Side-chain changes in a minibinder against a Burkholderiaceae DUF3304 protein

The target, a DUF3304 domain-containing protein from Burkholderiaceae: MGGQTRNLPRPSPMIHAKNDFHRTAAWIAFILECCQFPNRGALAAQFENAGIVDVCECGCNSFGLSMATPELAPGIVTSGHGYGLVFEADFRSRVEDGKTGSLEILLFANDSGHLSYVEIDYCGNAFPVPEQMDLDSMPYHVFESSRLIRT

The starting design, a minibinder of 72 residues: QFNLSLKLDDDEDDVYIQDDDYYVRLRRFDDPRTGGEFFVLQIYLQVLGRSYKYRIAPEAVPSLTVTLPRYR

Folding the sequences together gives this model.
Amino acid sequence: MGGQTRNLPRPSPMIHAKNDFHRTAAWIAFILECCQFPNRGALAAQFENAGIVDVCECGCNSFGLSMATPELAPGIVTSGHGYGLVFEADFRSRVEDGKTGSLEILLFANDSGHLSYVEIDYCGNAFPVPEQMDLDSMPYHVFESSRLIRT
Amino acid sequence: QFNLSLKLDDDEDDVYIQDDDYYVRLRRFDDPRTGGEFFVLQIYLQVLGRSYKYRIAPEAVPSLTVTLPRYR
Repeated sequence: MGGQTRNLPRPSPMIHAKNDFHRTAAWIAFILECCQFPNRGALAAQFENAGIVDVCECGCNSFGLSMATPELAPGIVTSGHGYGLVFEADFRSRVEDGKTGSLEILLFANDSGHLSYVEIDYCGNAFPVPEQMDLDSMPYHVFESSRLIRT
Repeated sequence: QFNLSLKLDDDEDDVYIQDDDYYVRLRRFDDPRTGGEFFVLQIYLQVLGRSYKYRIAPEAVPSLTVTLPRYR
């Protein structure tokens, strides 16, 4: 984490660098604090028991997870439904000129019901994630799959 | 195959339809460079495990129909 820009949600100038786990850890903290995921403890356990894989080379902030000890973390959705989008939270973002954009966080689960990919888009993936931006701490839109385990 | 019609009213920023096999969402965004608006269609198909995003011309938005394969 040393030498990087401010703590997330603001991406660092090294957004194209492979395997930037410090930026990923800051996104995980933001996701847990701000996304309003129904079972926050289960989501935290997914991140705690997984390795971060597939940090995107394209300058996006998206990353994958590989569950090292799936027996130690309950699933976040019911199993047996394949890989899929299970949750999305969208945040208003402001950049230096005061113009308003949208930062979208999408959570995907695998067939066993564990978190497997986090997609981070800006304005529907039409633009790269800005180097610096202010994000609202409350989402303006939340999508929840009917398969989410609530408690 | 089957068709989905997505109607985005002028005062709404998005509309979406989801079931276990797909997720389809049409969204209005403000362009962060110009302040103008643009539209994105997102299609996620469970069978392909992929999300597709397409910029939609404003003229096409009022009558947008999406044809999806049937997988049952």

The site lay across a set of target strands and their adjoining loops. Much of it was acidic, through the target's Glu88, Asp90, Glu104, Glu119 and Asp121. The target also offered a hydrophobic patch at Leu85, Leu106 and Phe108, an aromatic stretch at Tyr140, His141 and Phe143, and a largely nonpolar segment from Tyr122 to Phe127.

The starting binder met the acids with Arg25, Arg27 and Lys53, and paired its Asp13 with the target's Arg92. Its Tyr16, Gln18 and Tyr23 lay along the aromatic stretch, while its Phe29, Pro32, Arg33 and Phe38 covered the nonpolar segment. All structures and binding outcomes described here were computed, not measured. Each mutant was built from the working design, meaning the best design up to that point, and was compared with it.

1. Tyr44→Ala was expected to bind about as well as the starting design. The tyrosine, on the binder's fourth strand, had rested against the target's Phe108, whereas alanine only grazed the target's Leu85. Since losing a whole aromatic ring made so little difference, the ring probably offered little net benefit in this setting. The starting sequence remained the working design.

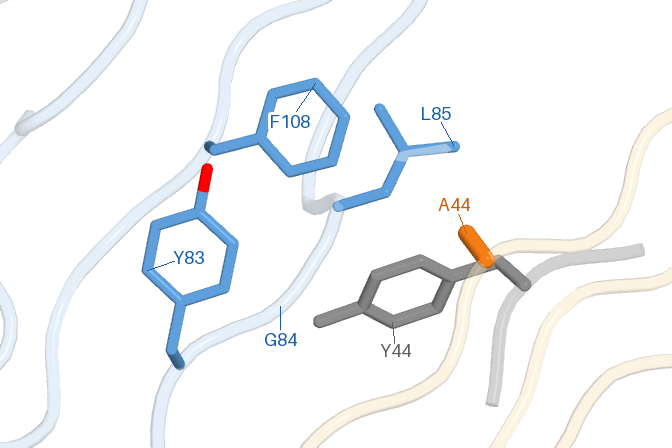
Tyr44→Ala, with the old side chain in gray, the new one in orange and the target's Tyr83, Gly84, Leu85 and Phe108 in blue. The close-ups each come from a single predicted structure, whose polar contacts are dashed; the text follows the consensus of the predictions, so the two can differ.

2. Arg27→Gln was expected to give a stronger binder. On the third strand, arginine had formed salt bridges with the target's Glu88, Asp90 and Glu104, and glutamine kept only the hydrogen bond to the target's Tyr140. Elsewhere, the binder's Gln18, Asp20 and Gln46 gained hydrogen bonds to the target's Glu144 backbone, Ser146 and Arg147, respectively. The binder's Arg25 lost its hydrogen bond to target His141, and its Lys53 lost the bridge to target Glu119. Because Arg25 already paired with the target's Glu88 and Asp90, a neighbouring arginine may have been partly redundant, and a smaller, neutral residue may have let the binder settle better. This mutant became the working design.

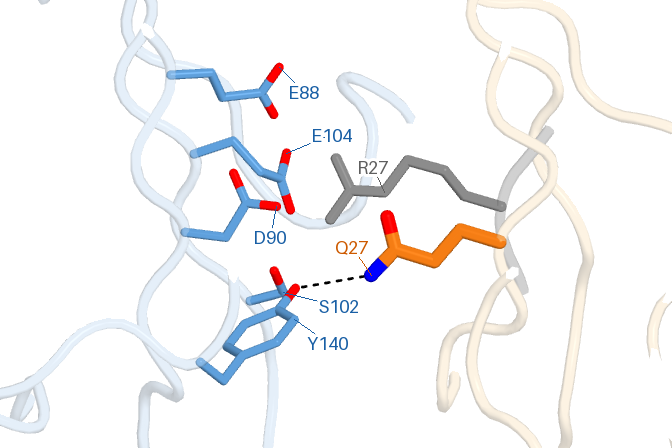
Arg27→Gln beside the target's Glu88, Asp90, Ser102, Glu104 and Tyr140.

3. With Leu45→Asp, the design was expected to be a weaker binder. Neither residue at this fourth-strand position made lasting contact with the target. Even so, the adjacent binder residue Gln46 lost its hydrogen bonds to the target's His81 backbone and Arg147, and the binder's Gln18 lost its bond to the target's Glu144 backbone. Aspartate is charged and poorly suited to strands, so it may have disturbed the structure that held the contacting residues in place. Leucine was kept.

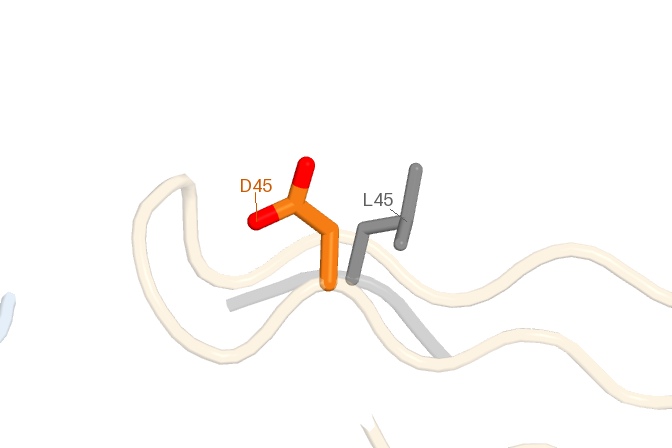
Leu45→Asp on the binder, with no target residue near enough to be drawn.

4. Arg55→Phe was expected to weaken binding. The arginine, on the fifth strand, had no regular partner on the target, and phenylalanine found one in the target's Ala126. At the same time, the binder's nearby Lys53 lost a salt bridge with the target's Glu104. The added nonpolar contact apparently did not repay that loss, or the removal of a positive charge near an acidic surface. The mutation was dropped.

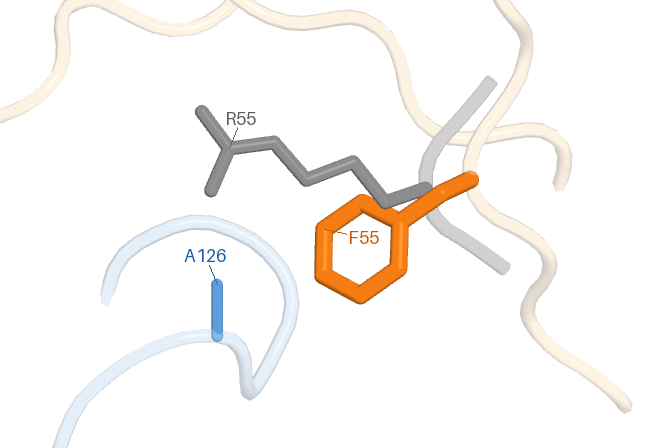
Arg55→Phe next to the target's Ala126.

5. The double mutant Pro32→Ile/Lys53→Ile was expected to be a much weaker binder. In the working design, the loop proline lay against the target's Tyr122, Cys123 and Phe127, while the fifth-strand lysine bridged the target's Glu104 and Asp121 and touched its Gly124. The mutant could not be placed reliably on the target, so its contacts were unknown. Putting a hydrocarbon where lysine had paired with acids was a plausible cause, although this mutant alone could not separate the two mutations. Neither was retained.

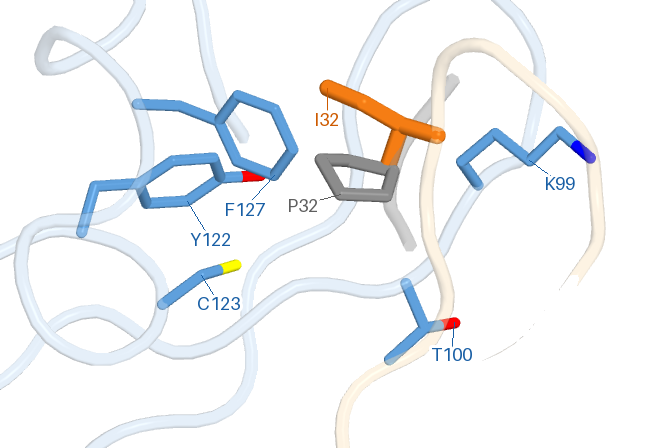
Pro32→Ile with the target's Lys99, Thr100, Tyr122, Cys123 and Phe127.

6. Pro32→Leu/Ser51→Tyr was expected to be a stronger binder. Leucine preserved the loop's contact with the target's Tyr122 and Phe127, and traded target Cys123 for Lys99. On the fifth strand, serine had scarcely reached the target's Leu106 and Phe108, but tyrosine lay against both and against the target's Leu85. The binder's Tyr23 also gained contact with target Leu85 and a hydrogen bond to target Glu88, and its Tyr44 reached target Phe143, though its Asp20 and Gln46 lost hydrogen bonds. Covering the hydrophobic patch with a ring was a likely source of the gain, but neither mutation was tested alone. Both entered the working design.

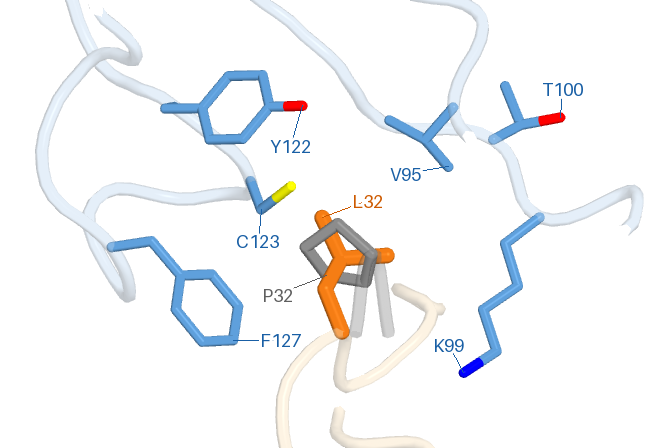
Pro32→Leu among the target's Val95, Lys99, Thr100, Tyr122, Cys123 and Phe127.

7. A much weaker binder was expected from Tyr44→Phe. The tyrosine now sat against the target's Gly84, Leu85 and Phe143 and formed a hydrogen bond to the Leu85 backbone. With phenylalanine, no dependable model of the complex emerged. The mutation removed only a hydroxyl group, which suggested that a ring this large needed its polar anchor to be accommodated beside the target's backbone. The working design was unchanged.

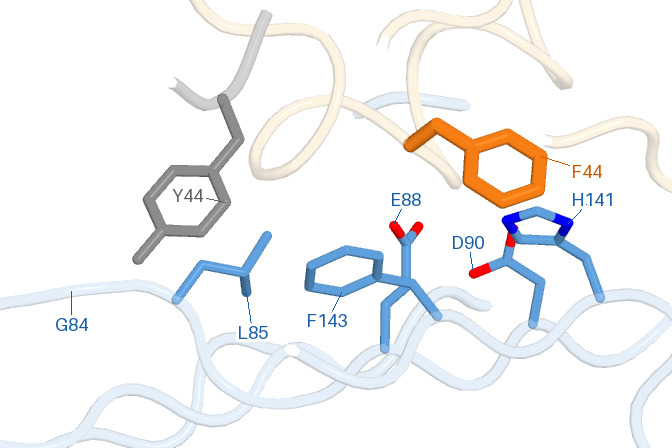
Tyr44→Phe, laid onto the earlier design's pose, with the target's Gly84, Leu85, Glu88, Asp90, His141 and Phe143.

8. Gln46→Leu was expected to make the binder much weaker. The glutamine, in the loop after the fourth strand, had leaned on the target's Phe143, and the mutant's position on the target was uncertain. Leucine can suit an aromatic neighbour, so that contact did not explain the result. The loop may have needed a polar side chain, and glutamine stayed.

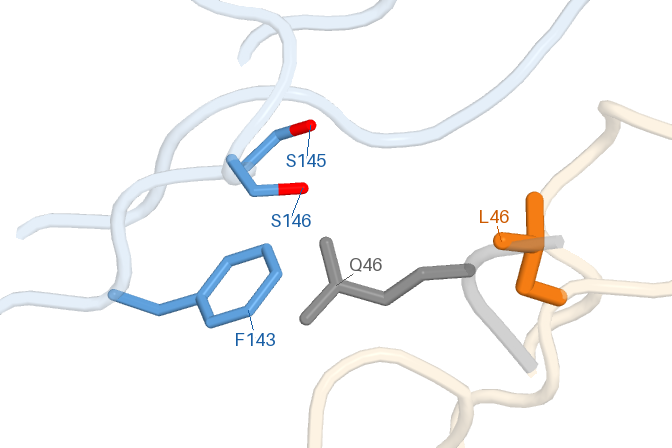
Gln46→Leu near the target's Phe143, Ser145 and Ser146.

9. Lys53→Arg left the expected binding strength about the same. Arginine reproduced the lysine's salt bridges with the target's Glu119 and Asp121 and added contact with its Gly124. Small gains elsewhere, including a hydrogen bond from the binder's Gln46 to the target's Ser145, brought no clear advantage. Either long, positive side chain seemed able to serve these acids, and the working design kept lysine.

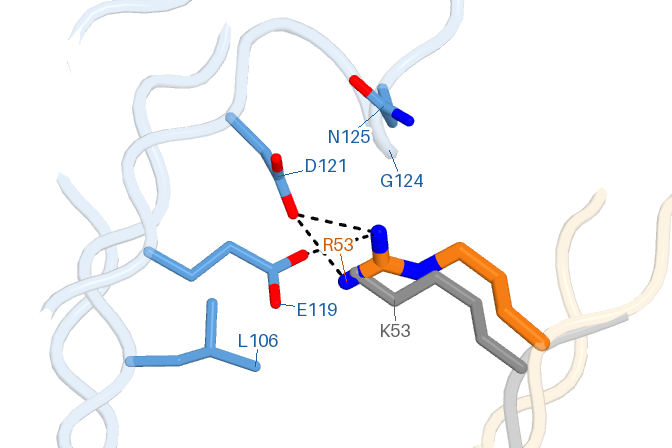
Lys53→Arg with the target's Leu106, Glu119, Asp121, Gly124 and Asn125.

10. The Asp30→Arg mutant was expected to be neither stronger nor weaker. Aspartate, on the third strand, had made a hydrogen bond to the backbone of the target's Thr100, while arginine found no stable partner. The binder's Asp20 and Gln27 gained bonds to the target's Ser146 and Glu104, respectively, but its Phe29 drew away from target Ser102 and Glu104, and its Gln18 lost the bond to target Glu144. These shifts may have roughly cancelled. The charge reversal was not carried forward.

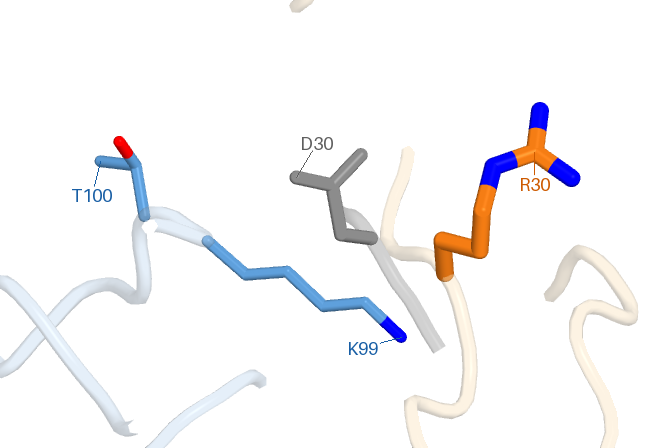
Asp30→Arg beside the target's Lys99 and Thr100.

11. Lys53→Ile, this time alone, was expected to be a much weaker binder. Isoleucine could not replace the lysine's salt bridges with the target's Glu119 and Asp121, and no trustworthy bound arrangement was found. Since arginine had been tolerated here, the comparison pointed to a need for a positive charge on a long, flexible side chain. It also suggested that this mutation could have accounted for the outcome of mutant 5. Lysine remained.

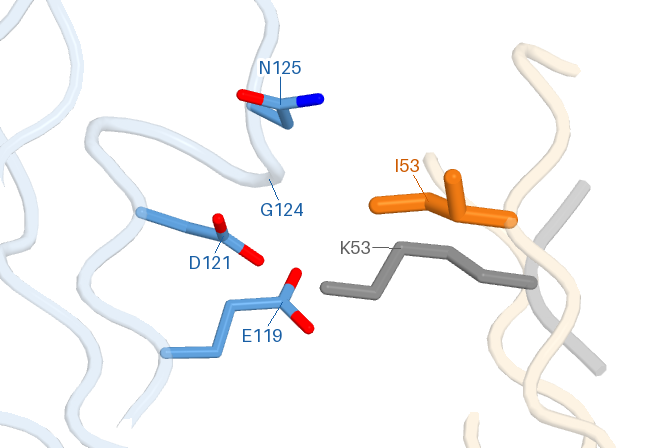
Lys53→Ile with the target's Glu119, Asp121, Gly124 and Asn125.

12. No appreciable change in binding was expected from Val40→Thr. The fourth-strand valine had only brushed the target's Gly124, and threonine made no persistent contact. The binder's Asp20 and Gln27 gained hydrogen bonds, while its Phe29 and Leu32 lost some packing. Threonine resembles valine in its branched shape and its preference for strands, which probably made the exchange easy at the margin of the interface. The working design kept valine.

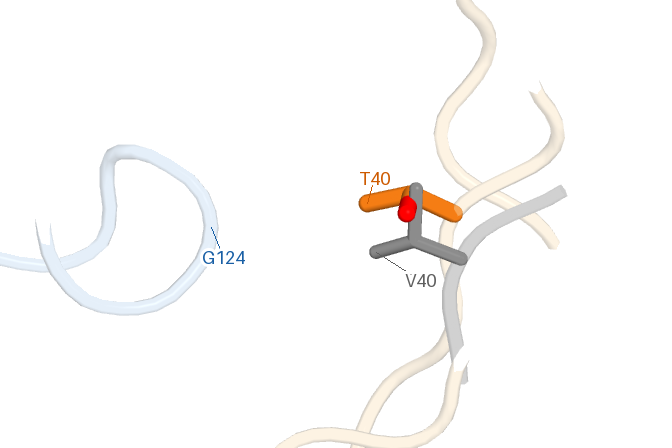
Val40→Thr near the target's Gly124.

13. Tyr16→Ser/Gln42→Lys was expected to be a weaker binder. On the second strand, serine retained little of the tyrosine's contact with the target's His141. On the fourth, lysine replaced the glutamine's hydrogen bond to target Glu88 with salt bridges to target Glu88 and Glu104. Salt bridges need not be a net gain, because charged groups must shed water to form them in an interface. That cost, the missing ring or both could have been responsible, and the pair was set aside.

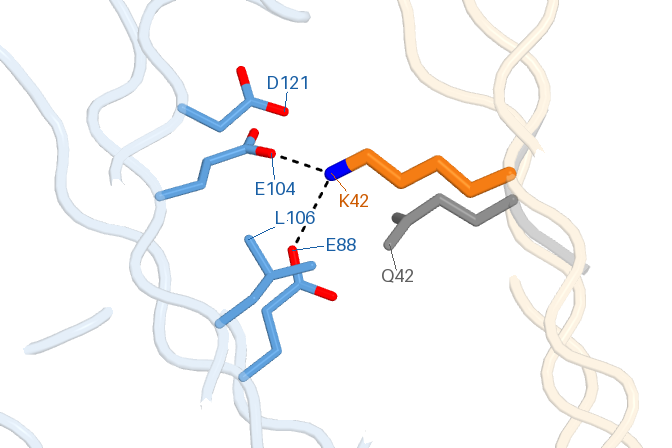
Gln42→Lys with the target's Glu88, Glu104, Leu106 and Asp121.

14. Asp31→Leu/Tyr44→Thr was expected to bind much more weakly. The third-strand aspartate had hardly reached the target's Phe127, and leucine settled against both that ring and target Cys123. Threonine, however, kept none of the tyrosine's contacts with the target's Gly84, Leu85 and Phe143. The whole binder shifted, so that its Asp20 gained contacts while its Asp13, Tyr16 and Gln18 lost those with the target's Arg92, His141 and Phe143, respectively. Local gains thus seemed to come at the expense of the wider fit. Neither mutation could be singled out as the cause, and neither was kept.

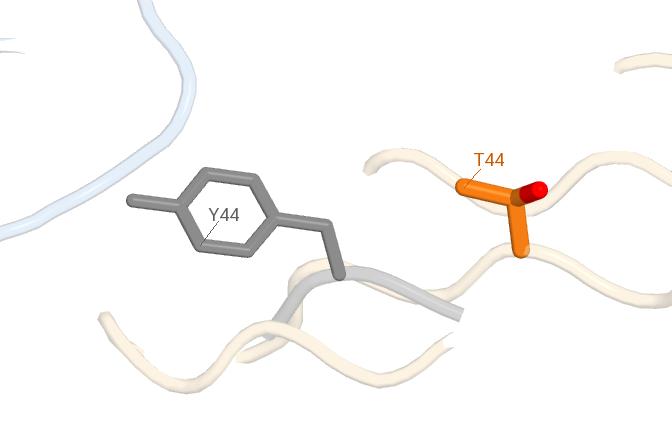
Tyr44→Thr, with the old binder laid onto the new pose and no target residue close enough to be drawn.

15. With Gln42→His, a much weaker binder was expected. Glutamine had donated a hydrogen bond to the target's Glu88, whereas histidine made no sustained contact, and the binder's Tyr23 also lost its bond to that acid. The stiffer imidazole ring may have been unable to put a donor where the flexible amide had. Being polar was apparently not enough at this position, and glutamine was retained.

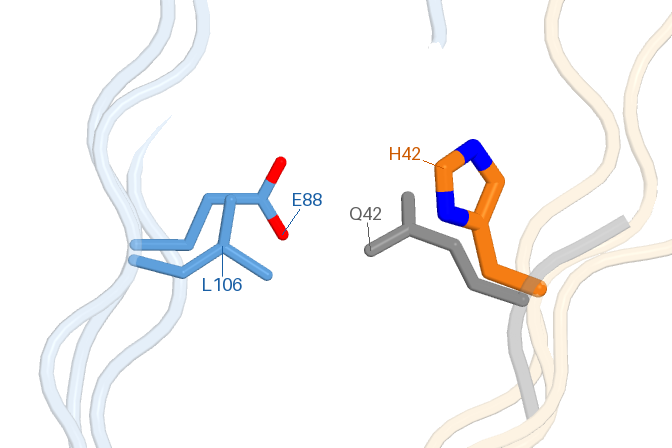
Gln42→His beside the target's Glu88 and Leu106.

16. Gln42→His/Tyr51→Phe was expected to be a much weaker binder than the working design. It removed the glutamine that bonded to the target's Glu88, along with the hydroxyl of the ring that covered the target's Leu85, Leu106 and Phe108. The resulting complex was too uncertain for contacts to be assigned. Histidine alone had already produced a large predicted loss, so this mutant said little about whether the binder's Tyr51 needed its hydroxyl. Both mutations were discarded.

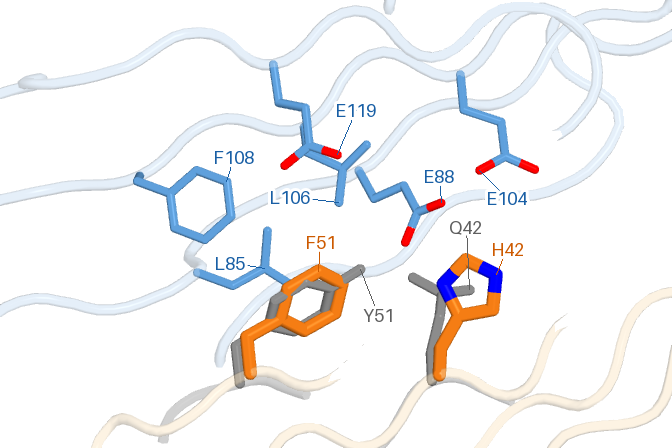
Gln42→His/Tyr51→Phe with the target's Leu85, Glu88, Glu104, Leu106, Phe108 and Glu119.

17. Tyr44→Ala, made now in the current working design, was expected to give a stronger binder. Alanine still touched the target's Leu85, but gave up the hydrogen bond to its backbone and the contacts with target Gly84 and Phe143. The binder's Tyr23 also lost its bond to target Glu88. In return, the neighbouring binder loop engaged: Gln46 bonded to the target's Ser145, and the backbones of Val47 and Gly49 bonded to the target's His81. The same mutation had been neutral in mutant 1, so its value depended on the mutations adopted since. Perhaps, with the binder's Tyr51 covering the hydrophobic patch, a very small residue let the loop approach, whereas phenylalanine had kept the bulk without the anchor and branched threonine had come with a second mutation. This mutant became the working design.

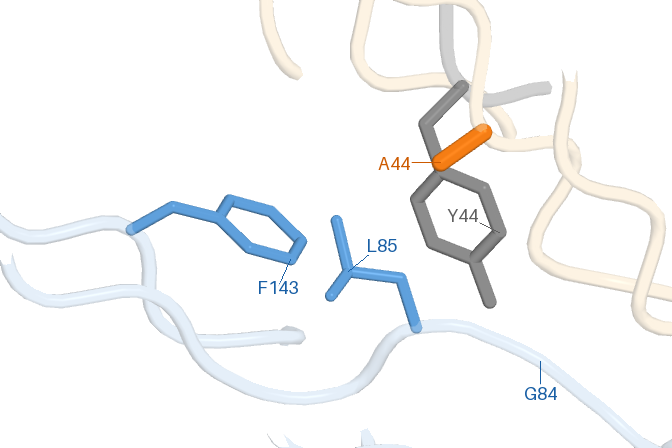
Tyr44→Ala with the target's Gly84, Leu85 and Phe143.

18. Asp21→Gly was expected to yield a weaker binder. This loop position made only glancing contact, with the target's Arg147 before the mutation and its Ser146 afterwards. Farther away, the binder's Gln27 switched from target Tyr140 to Glu104 and its Phe38 reached target Gly124, while its Phe29 and Leu32 lost contact with target Glu104 and Tyr122, respectively. The local contacts offered little explanation, though glycine may have loosened the turn between the second and third strands. Aspartate was kept.

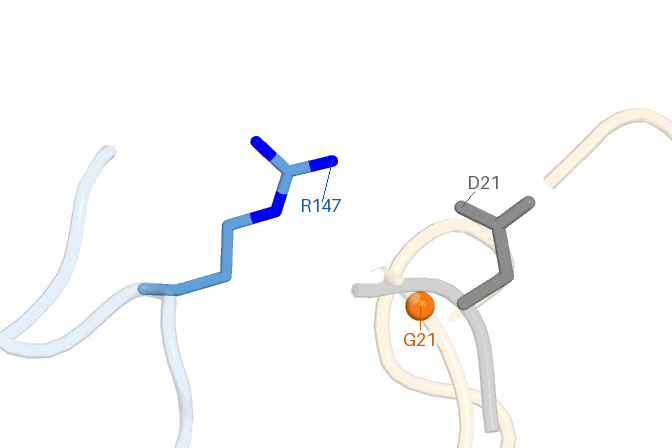
Asp21→Gly near the target's Arg147.

19. Asp13→Leu/Arg25→Gln was expected to be a much weaker binder. Leucine, in a loop, lost the aspartate's salt bridge with the target's Arg92 and only skimmed that residue. Glutamine, on the third strand, made a hydrogen bond to the target's His141 but did not replace the arginine's bridges to target Glu88 and Asp90. With the binder's position 27 already neutral, those acids were left without a positive partner, which may explain the contrast with mutant 2. The share of each mutation was unresolved, and neither was adopted.

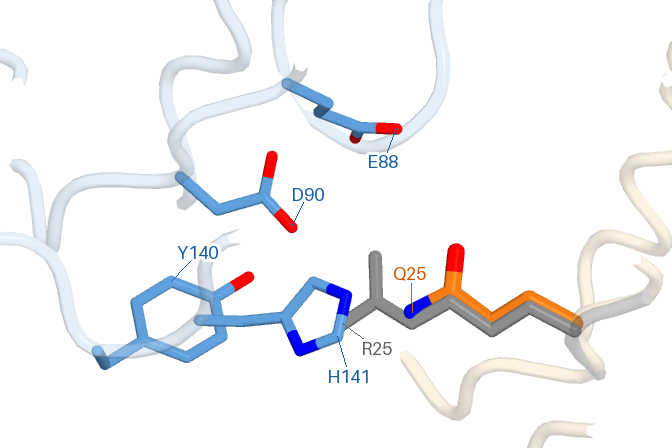
Arg25→Gln with the target's Glu88, Asp90, Tyr140 and His141.

The best design overall was mutant 17, which carried Arg27→Gln/Pro32→Leu/Tyr44→Ala/Ser51→Tyr. It was expected to be a much stronger binder than the starting design, and its interface was modelled with confidence.

Its sequence: QFNLSLKLDDDEDDVYIQDDDYYVRLQRFDDLRTGGEFFVLQIALQVLGRYYKYRIAPEAVPSLTVTLPRYR

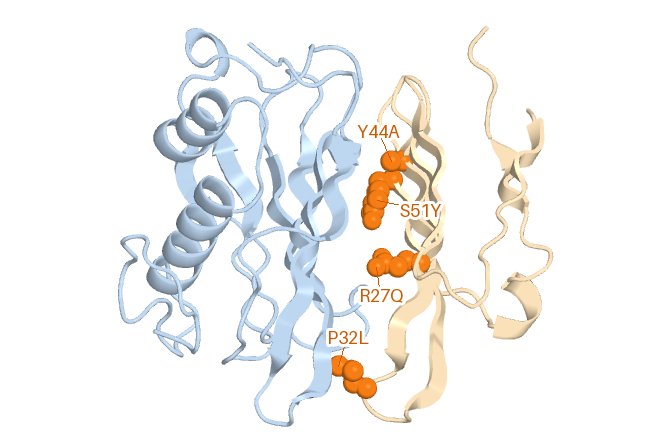
The whole final complex, with the target in pale blue, the binder in pale orange and the side chains that differ from the start as orange spheres.

Against this target, the predictions favored selectively placed charges. The clearest case was lysine or arginine at binder position 53, facing the target's Glu119 and Asp121. The binder's Arg25, facing target Glu88 and Asp90, and its Asp13, facing target Arg92, were supported as a pair. At binder positions 27 and 42, the favored residue was neutral glutamine, bonded to the target's Tyr140 and Glu88, respectively.

Around these polar contacts, the predictions favored covering the target's nonpolar surfaces. The binder's Tyr51 and Leu32, introduced together, lay on the target's Leu85, Leu106 and Phe108 patch and its Tyr122 to Phe127 segment, while the binder's Tyr16, Tyr23, Phe29 and Phe38 supplied further aromatic contact. In that setting, alanine was preferred at binder position 44, with Gln46 and its loop bonding to the target's Ser145 and His81. The changes to avoid in the binder were isoleucine at 53, histidine at 42, phenylalanine at 44 and leucine at 46. The predictions also disfavored Leu45→Asp, Asp21→Gly and Arg55→Phe, even though the original side chains made little or no contact with the target.